# Fitting a minibinder to an IS200-like transposase domain

On this transposase IS200-like domain-containing protein, a helical, 90-residue minibinder covers a patch of strands and the helices and loops beside it. The surface mixes aromatic rings and isoleucines with polar and charged side chains.

Target sequence: MLNKFKDKYKIESSRLKGYDYSQNGVYFITICLKDRKHSFGKIVNEKMILGEIGKITQKFWQEIPNHFPFVTLDEYQIMPDHLHGIIEISCNQINTVETQHCCVSKSNTFYQIKSGSLPVIIRSFKSIVTKTVNINFSNLKFNWQSGFYDRIIRNEIELNKIREYIQNNPKMWRENEENIIENIFKPE

Starting binder: MTLKEIFESILSAVNNGAERYVIMFKLNVAQGPLGQFKDDYLDRLTDEQKAMVREAFALIKLGQDSKDYDEIRGYLRQIIALVDELENAQ

The two are predicted to dock like this:
Amino acid sequence: MLNKFKDKYKIESSRLKGYDYSQNGVYFITICLKDRKHSFGKIVNEKMILGEIGKITQKFWQEIPNHFPFVTLDEYQIMPDHLHGIIEISCNQINTVETQHCCVSKSNTFYQIKSGSLPVIIRSFKSIVTKTVNINFSNLKFNWQSGFYDRIIRNEIELNKIREYIQNNPKMWRENEENIIENIFKPE
Amino acid sequence: MTLKEIFESILSAVNNGAERYVIMFKLNVAQGPLGQFKDDYLDRLTDEQKAMVREAFALIKLGQDSKDYDEIRGYLRQIIALVDELENAQ
């Protein structure tokens, strides 16, 4: 599977211009709201119930591959004040420059793919969510924390553990926000 | 909860034998409160204090990647010291 990202080394040498395969990988992503507000919705009976902003956020998360075709989405979970997701970045350029469909737009996306794809993807996602929320809910103070938290997933065992964590996150949630760490960390 | 209390809770989980992946997830979640502190005080932090925040995040990453529980305890004690100083300065 990983060899698909770097297979055909004979071809890679002729196509390394404009493509940076060093960003290929599977990433665990955490994105937080500012002020710990429960803007995305609430947990009821161990299930996440999305509010309007949560639904907007889910829509644009699911649409990430439409704007970044080299992205594949794995498990994700929107929580009341944050979200977790698994993003695979897989840029495979097989043909010549004239067919540059992997990782590429005509503007400056070429350069950004080469040395910073994940931050660009997340910034674009956060931006469209914020714009849409501000248009529809102009009296709300909807703010993300700056940046995001990522961790490369190194093997299938780790991937499955993280998938399980994401799937079970609503079951571990507690109403007491001050003890969120204890609630989330119960491995059951 | 203060940042100090959050990371002390994680250290307690390590001392009570929590699985490595549980500790990694606790550290992942703790980045949220630390990031909130950074955002809340960004204009009031000195350059030295900003470096302390960056160091705390770096130590979190080291803790997430470590397979050695003694290393993880060491990172957590350093994080606790950093965030305690940062919070007391505000």

All structures and shifts in binding here are computed, and none is confirmed by measurement. Each design is compared with the reference, the best binder so far. Residues are the binder's unless marked as the target's.

## I10L+F25M

Problem: Ile10 grazes target Phe185, while Phe25, in helix 2, packs against target Phe28, Ile162 and Tyr165. What does I10L+F25M do to complex formation?

Solution: It is predicted to be disfavoured, so the reference stays. Leu10 makes no lasting contact and Met25 loses target Phe28. Either loss could be responsible.

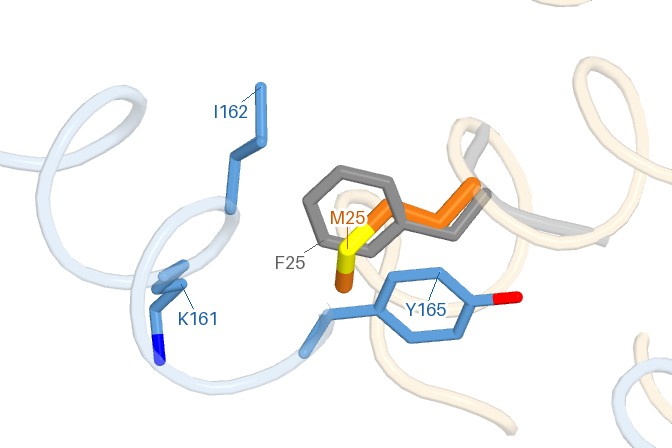
F25M by target Ile162 and Tyr165, with the old binder overlaid on the new pose (old side chain gray, new orange, target blue). Here and below, any dashes link polar atoms that lie close in one sampled model; the description keeps to bonds found in a majority of the models.

## K26F

Problem: Lys26, in helix 2, rests on target Ile181 and Phe185. Does K26F improve the fit?

Solution: No, predicted binding worsens sharply, and the binder cannot be placed reliably. A rigid ring may not fit where lysine's flexible chain lies.

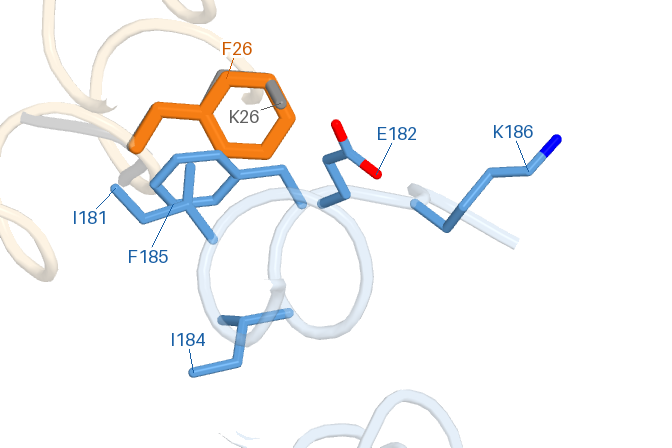
K26F overlaid on the earlier pose, near target Ile181, Ile184 and Phe185.

## Q31P+Q36E+D40Q

Problem: In helix 2, Gln31 makes a backbone hydrogen bond to target Tyr149. Gln36 hydrogen-bonds to target Asp35, which also lies near the like-charged Asp40. Would Q31P+Q36E+D40Q bind better or worse?

Solution: Far worse, by prediction, with no dependable pose. Proline may distort the helix and Glu36 may repel target Asp35, but their effects cannot be separated.

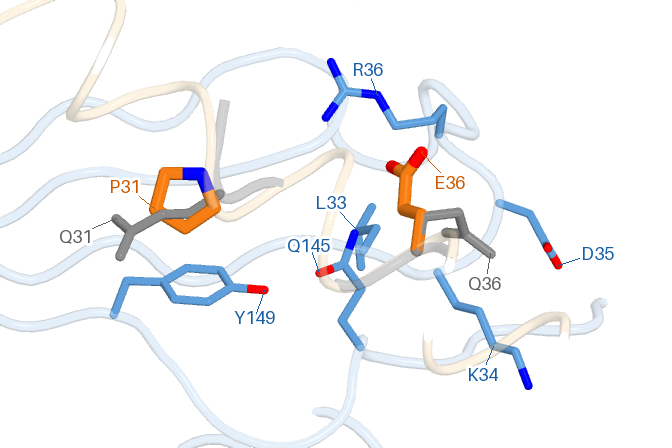
Q31P and Q36E overlaid on the earlier pose, near target Asp35 and Tyr149.

## V29Y+Q36F+F57Y

Problem: Val29 touches target Ile184, Gln36 bonds to target Asp35, and Phe57, in helix 3, leans on target Tyr149. Does V29Y+Q36F+F57Y improve or worsen binding?

Solution: It greatly worsens modelled binding and leaves the placement uncertain. Crowding at position 29 and lost hydrogen bonds at 36 are both plausible causes.

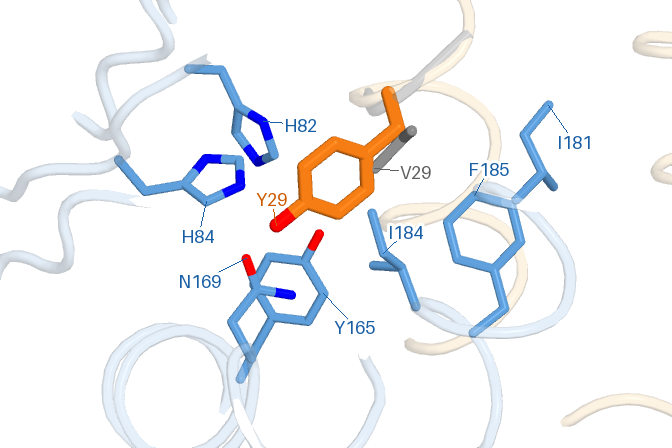
V29Y overlaid on the earlier pose, near target His84, Tyr165 and Ile184.

## K26Y

Problem: Lys26 lies against target Ile181 and Phe185. With K26Y, would binding suffer?

Solution: Yes, it is expected to suffer badly, and no convincing complex emerges. As with phenylalanine, the ring's shape may be the obstacle.

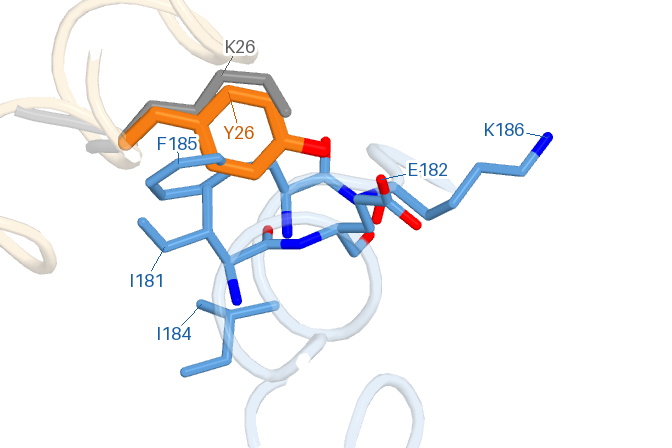
K26Y overlaid on the earlier pose, near target Ile181 and Phe185.

## Q36S

Problem: Gln36 hydrogen-bonds to both the backbone and side chain of target Asp35. How does Q36S affect complex formation?

Solution: It is predicted to be strongly disfavoured, with no reliable pose. Serine is polar too, but probably too short to make the same bonds.

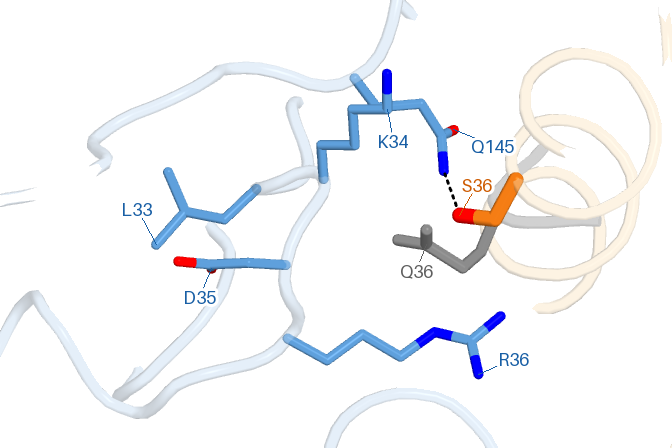
Q36S near target Lys34, Asp35 and Gln145.

## V29I+Q36E

Problem: Val29 meets target Ile184, and Gln36 meets target Asp35. Does V29I+Q36E improve complementarity?

Solution: No, computed binding falls steeply and the pose is unresolved. Glutamate keeps glutamine's length but replaces a hydrogen-bond donor with negative charge, probably a poor match for aspartate. Ile29 may also contribute.

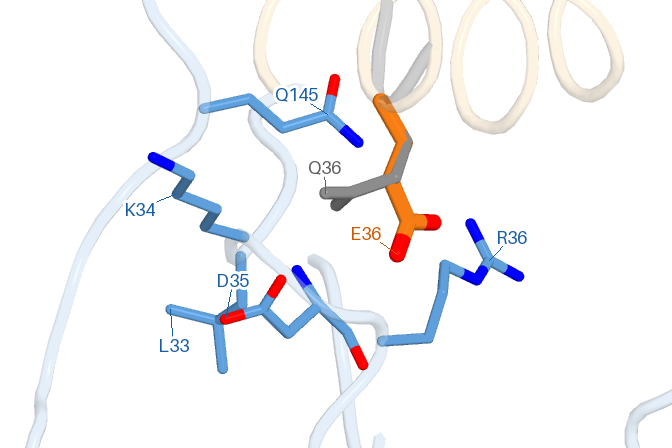
Q36E overlaid on the earlier pose, near target Asp35 and Arg36.

## K26E

Problem: K26E reverses the charge of the lysine beside target Ile181 and Phe185. If we ordered it, should we expect better or worse binding?

Solution: Much worse, the prediction says. Glu26 holds no stable contact, the binder shifts, and Lys38 loses its hydrogen bond to target Ser146. Glutamate may offer too little hydrocarbon for this greasy patch.

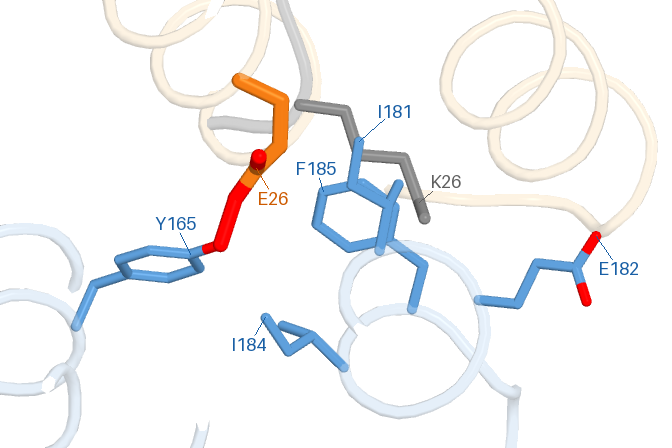
K26E near target Ile181, Glu182 and Phe185.

## S9R

Problem: Ser9, in helix 1, has no consistent target contact. Does S9R help or hurt binding?

Solution: It improves predicted binding and becomes the reference. Arg9 packs against target Phe185, presumably because its longer chain spans a gap that serine cannot.

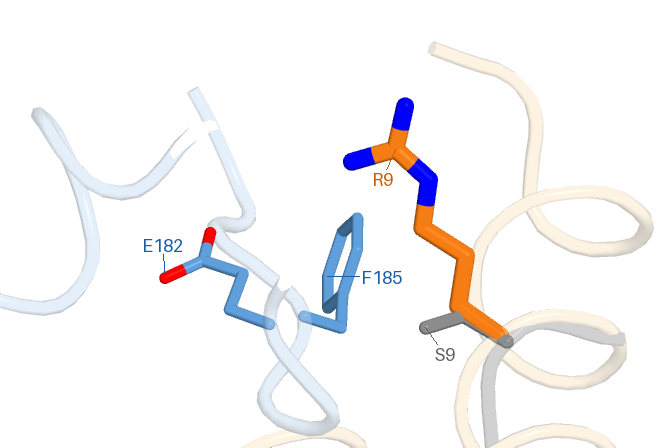
S9R near target Glu182 and Phe185.

## D39I

Problem: Asp39, in helix 2, hydrogen-bonds to the backbone and side chain of target Ser146. Would binding suffer with D39I?

Solution: Yes, a large loss is predicted, with no trustworthy placement. Isoleucine's side chain can make neither bond, which likely frees this target loop.

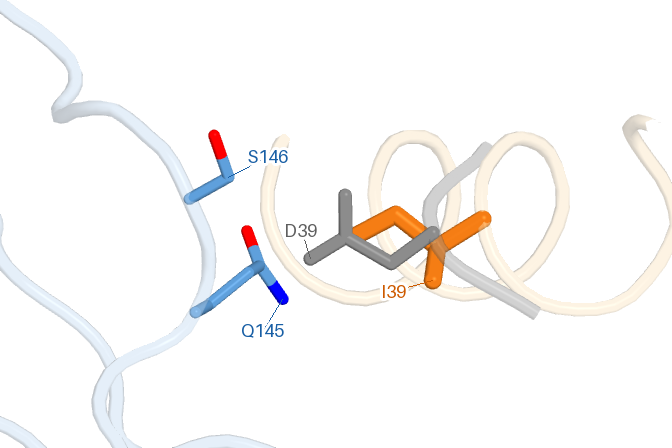
D39I near target Gln145 and Ser146.

## D65E

Problem: Asp65, in helix 3, forms salt bridges with target Arg151 and Arg154. What does D65E mean for complex formation?

Solution: It is predicted to be heavily disfavoured, and the pose is uncertain. The charge is unchanged, suggesting that the extra methylene misplaces the carboxylate.

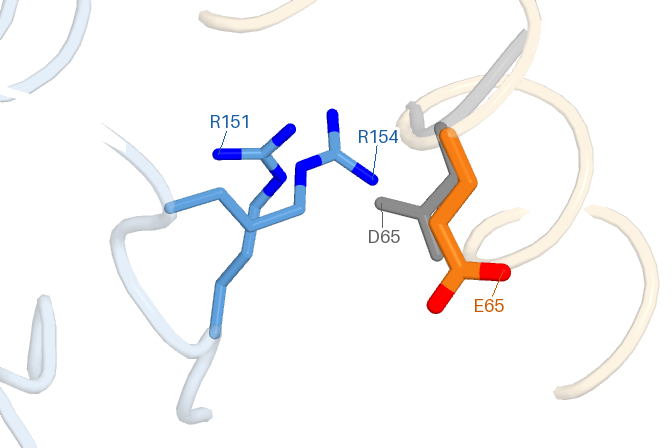
D65E overlaid on the earlier pose, near target Arg151 and Arg154.

## A51E+Q64M+K67E

Problem: Gln64, in helix 3, packs against target Arg151. Ala51, in the same helix, and Lys67, in a loop, lack regular contacts. Does A51E+Q64M+K67E improve the fit?

Solution: Yes, modelled binding improves, and all three changes join the reference. Met64 keeps the packing and adds a backbone hydrogen bond to target Arg151. Glu67 brushes target Arg154, to which Asp65 gains a backbone hydrogen bond. Added negative charge may suit these arginines, though no single change can take the credit.

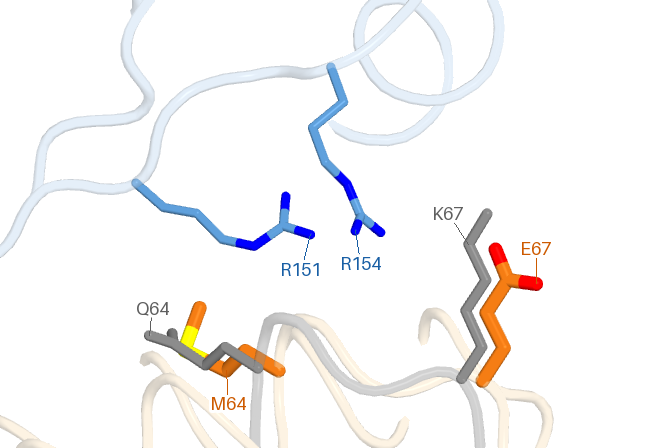
Q64M and K67E near target Arg151 and Arg154.

## R9K+F25Y+K61Q

Problem: Arg9 now forms a salt bridge with target Glu182. Phe25 sits among target Phe28, Ile162 and Tyr165, and Lys61 bonds to the backbone of target Asp150. Is R9K+F25Y+K61Q a better or worse binder?

Solution: Far worse, as computed. The pose shifts, Tyr25 keeps only target Tyr165, and Lys9 and Gln61 merely skim the target, although Met1 gains packing on target Glu178. Lost packing and lost polar bonds may both matter.

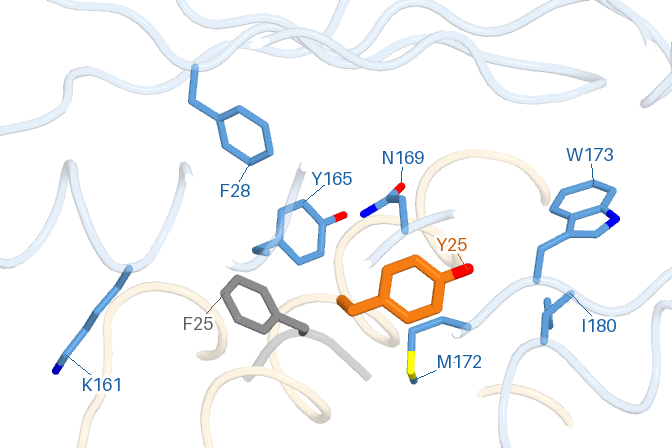
F25Y near target Phe28, Tyr165 and Asn169.

## F25L+N28D

Problem: Phe25 contacts target Phe28, Ile162 and Tyr165. A turn away, Asn28 touches target Phe28 and hydrogen-bonds to target Thr30. Does F25L+N28D improve or worsen binding?

Solution: It worsens predicted binding severely, and the binder moves. Asp28 preserves both contacts, but Leu25 retains only target Tyr165. Leucine may underfill the site, though the new charge could also be costly.

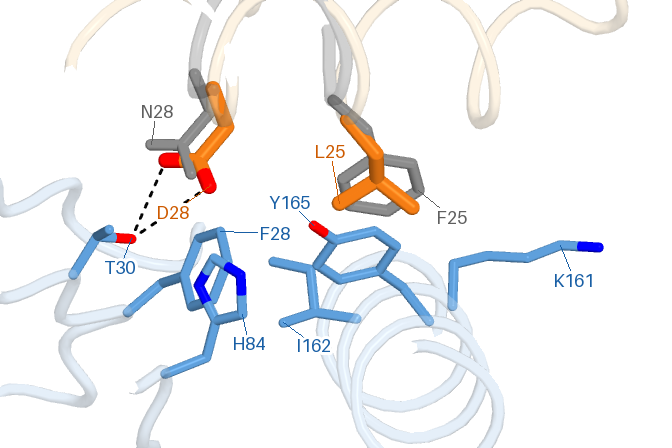
F25L and N28D near target Phe28, Thr30 and Tyr165.

## A13S+V22A

Problem: Neither Ala13, in helix 1, nor Val22, in helix 2, stays in contact with the target. Would binding suffer with A13S+V22A?

Solution: No, it is predicted to improve, and both changes enter the reference. Neither new residue engages the target consistently, so the contacts do not explain the gain.

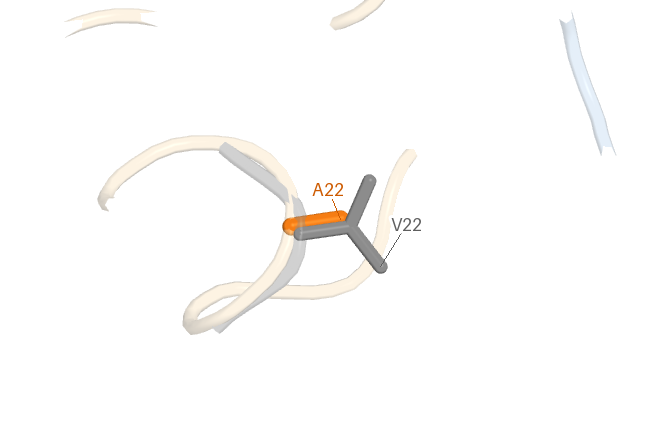
V22A, with no target residue close enough to draw.

## I10L+F25L+N28S

Problem: Ile10 now packs against target Phe185, Phe25 against target Phe28, Ile162 and Tyr165, and Asn28 engages target Phe28 and Thr30. How does I10L+F25L+N28S affect complex formation?

Solution: It is predicted to be strongly disfavoured. Leu10 keeps its contact, but Leu25 loses target Ile162 and Ser28 loses the bond to target Thr30. These losses appear to outweigh new contacts from Tyr21 to target Ile157 and from Met64 to target Arg151.

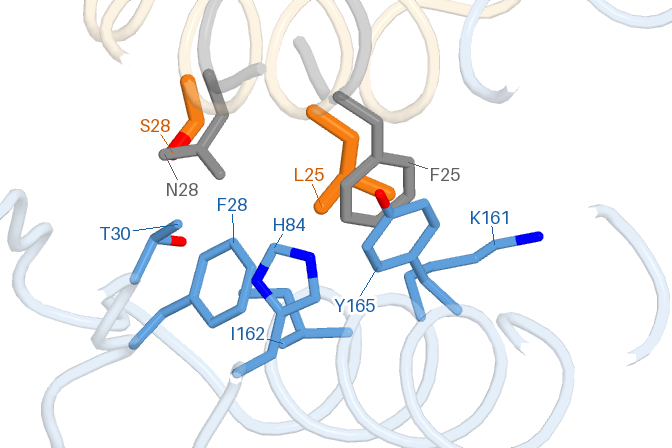
F25L and N28S near target Phe28, Thr30 and Ile162.

## What this target wants

The best design carries S9R+A13S+V22A+A51E+Q64M+K67E. It is predicted to bind far better than the start, with a confidently modelled interface.

Final binder: MTLKEIFERILSSVNNGAERYAIMFKLNVAQGPLGQFKDDYLDRLTDEQKEMVREAFALIKLGMDSEDYDEIRGYLRQIIALVDELENAQ

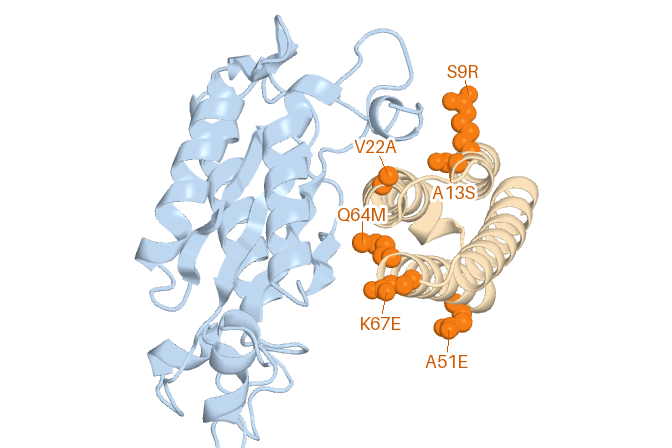
The final complex, with the target pale blue, the binder pale orange and changed side chains as orange spheres.

The predictions favour preserving the contacts of helix 2, which carries most of the interface. Phe25 supplies a nonpolar ring for target Phe28, Ile162 and Tyr165, while Lys26 lays a long, flexible chain along target Ile184 and Phe185. Asn28, Gln36 and Asp39 provide hydrogen bonds to target Thr30, Asp35 and Ser146, respectively. In helix 3, the short acid Asp65 suits the target's arginines.

Predicted gains come mostly around this core: arginine at 9, Met64 together with Glu51 and Glu67, and the unexplained pairing of Ser13 and Ala22. The predictions argue against rings or glutamate at 26, serine at 36, isoleucine at 39 and a longer acid at 65. Every design replacing Phe25 also fares worse, though always with other changes alongside.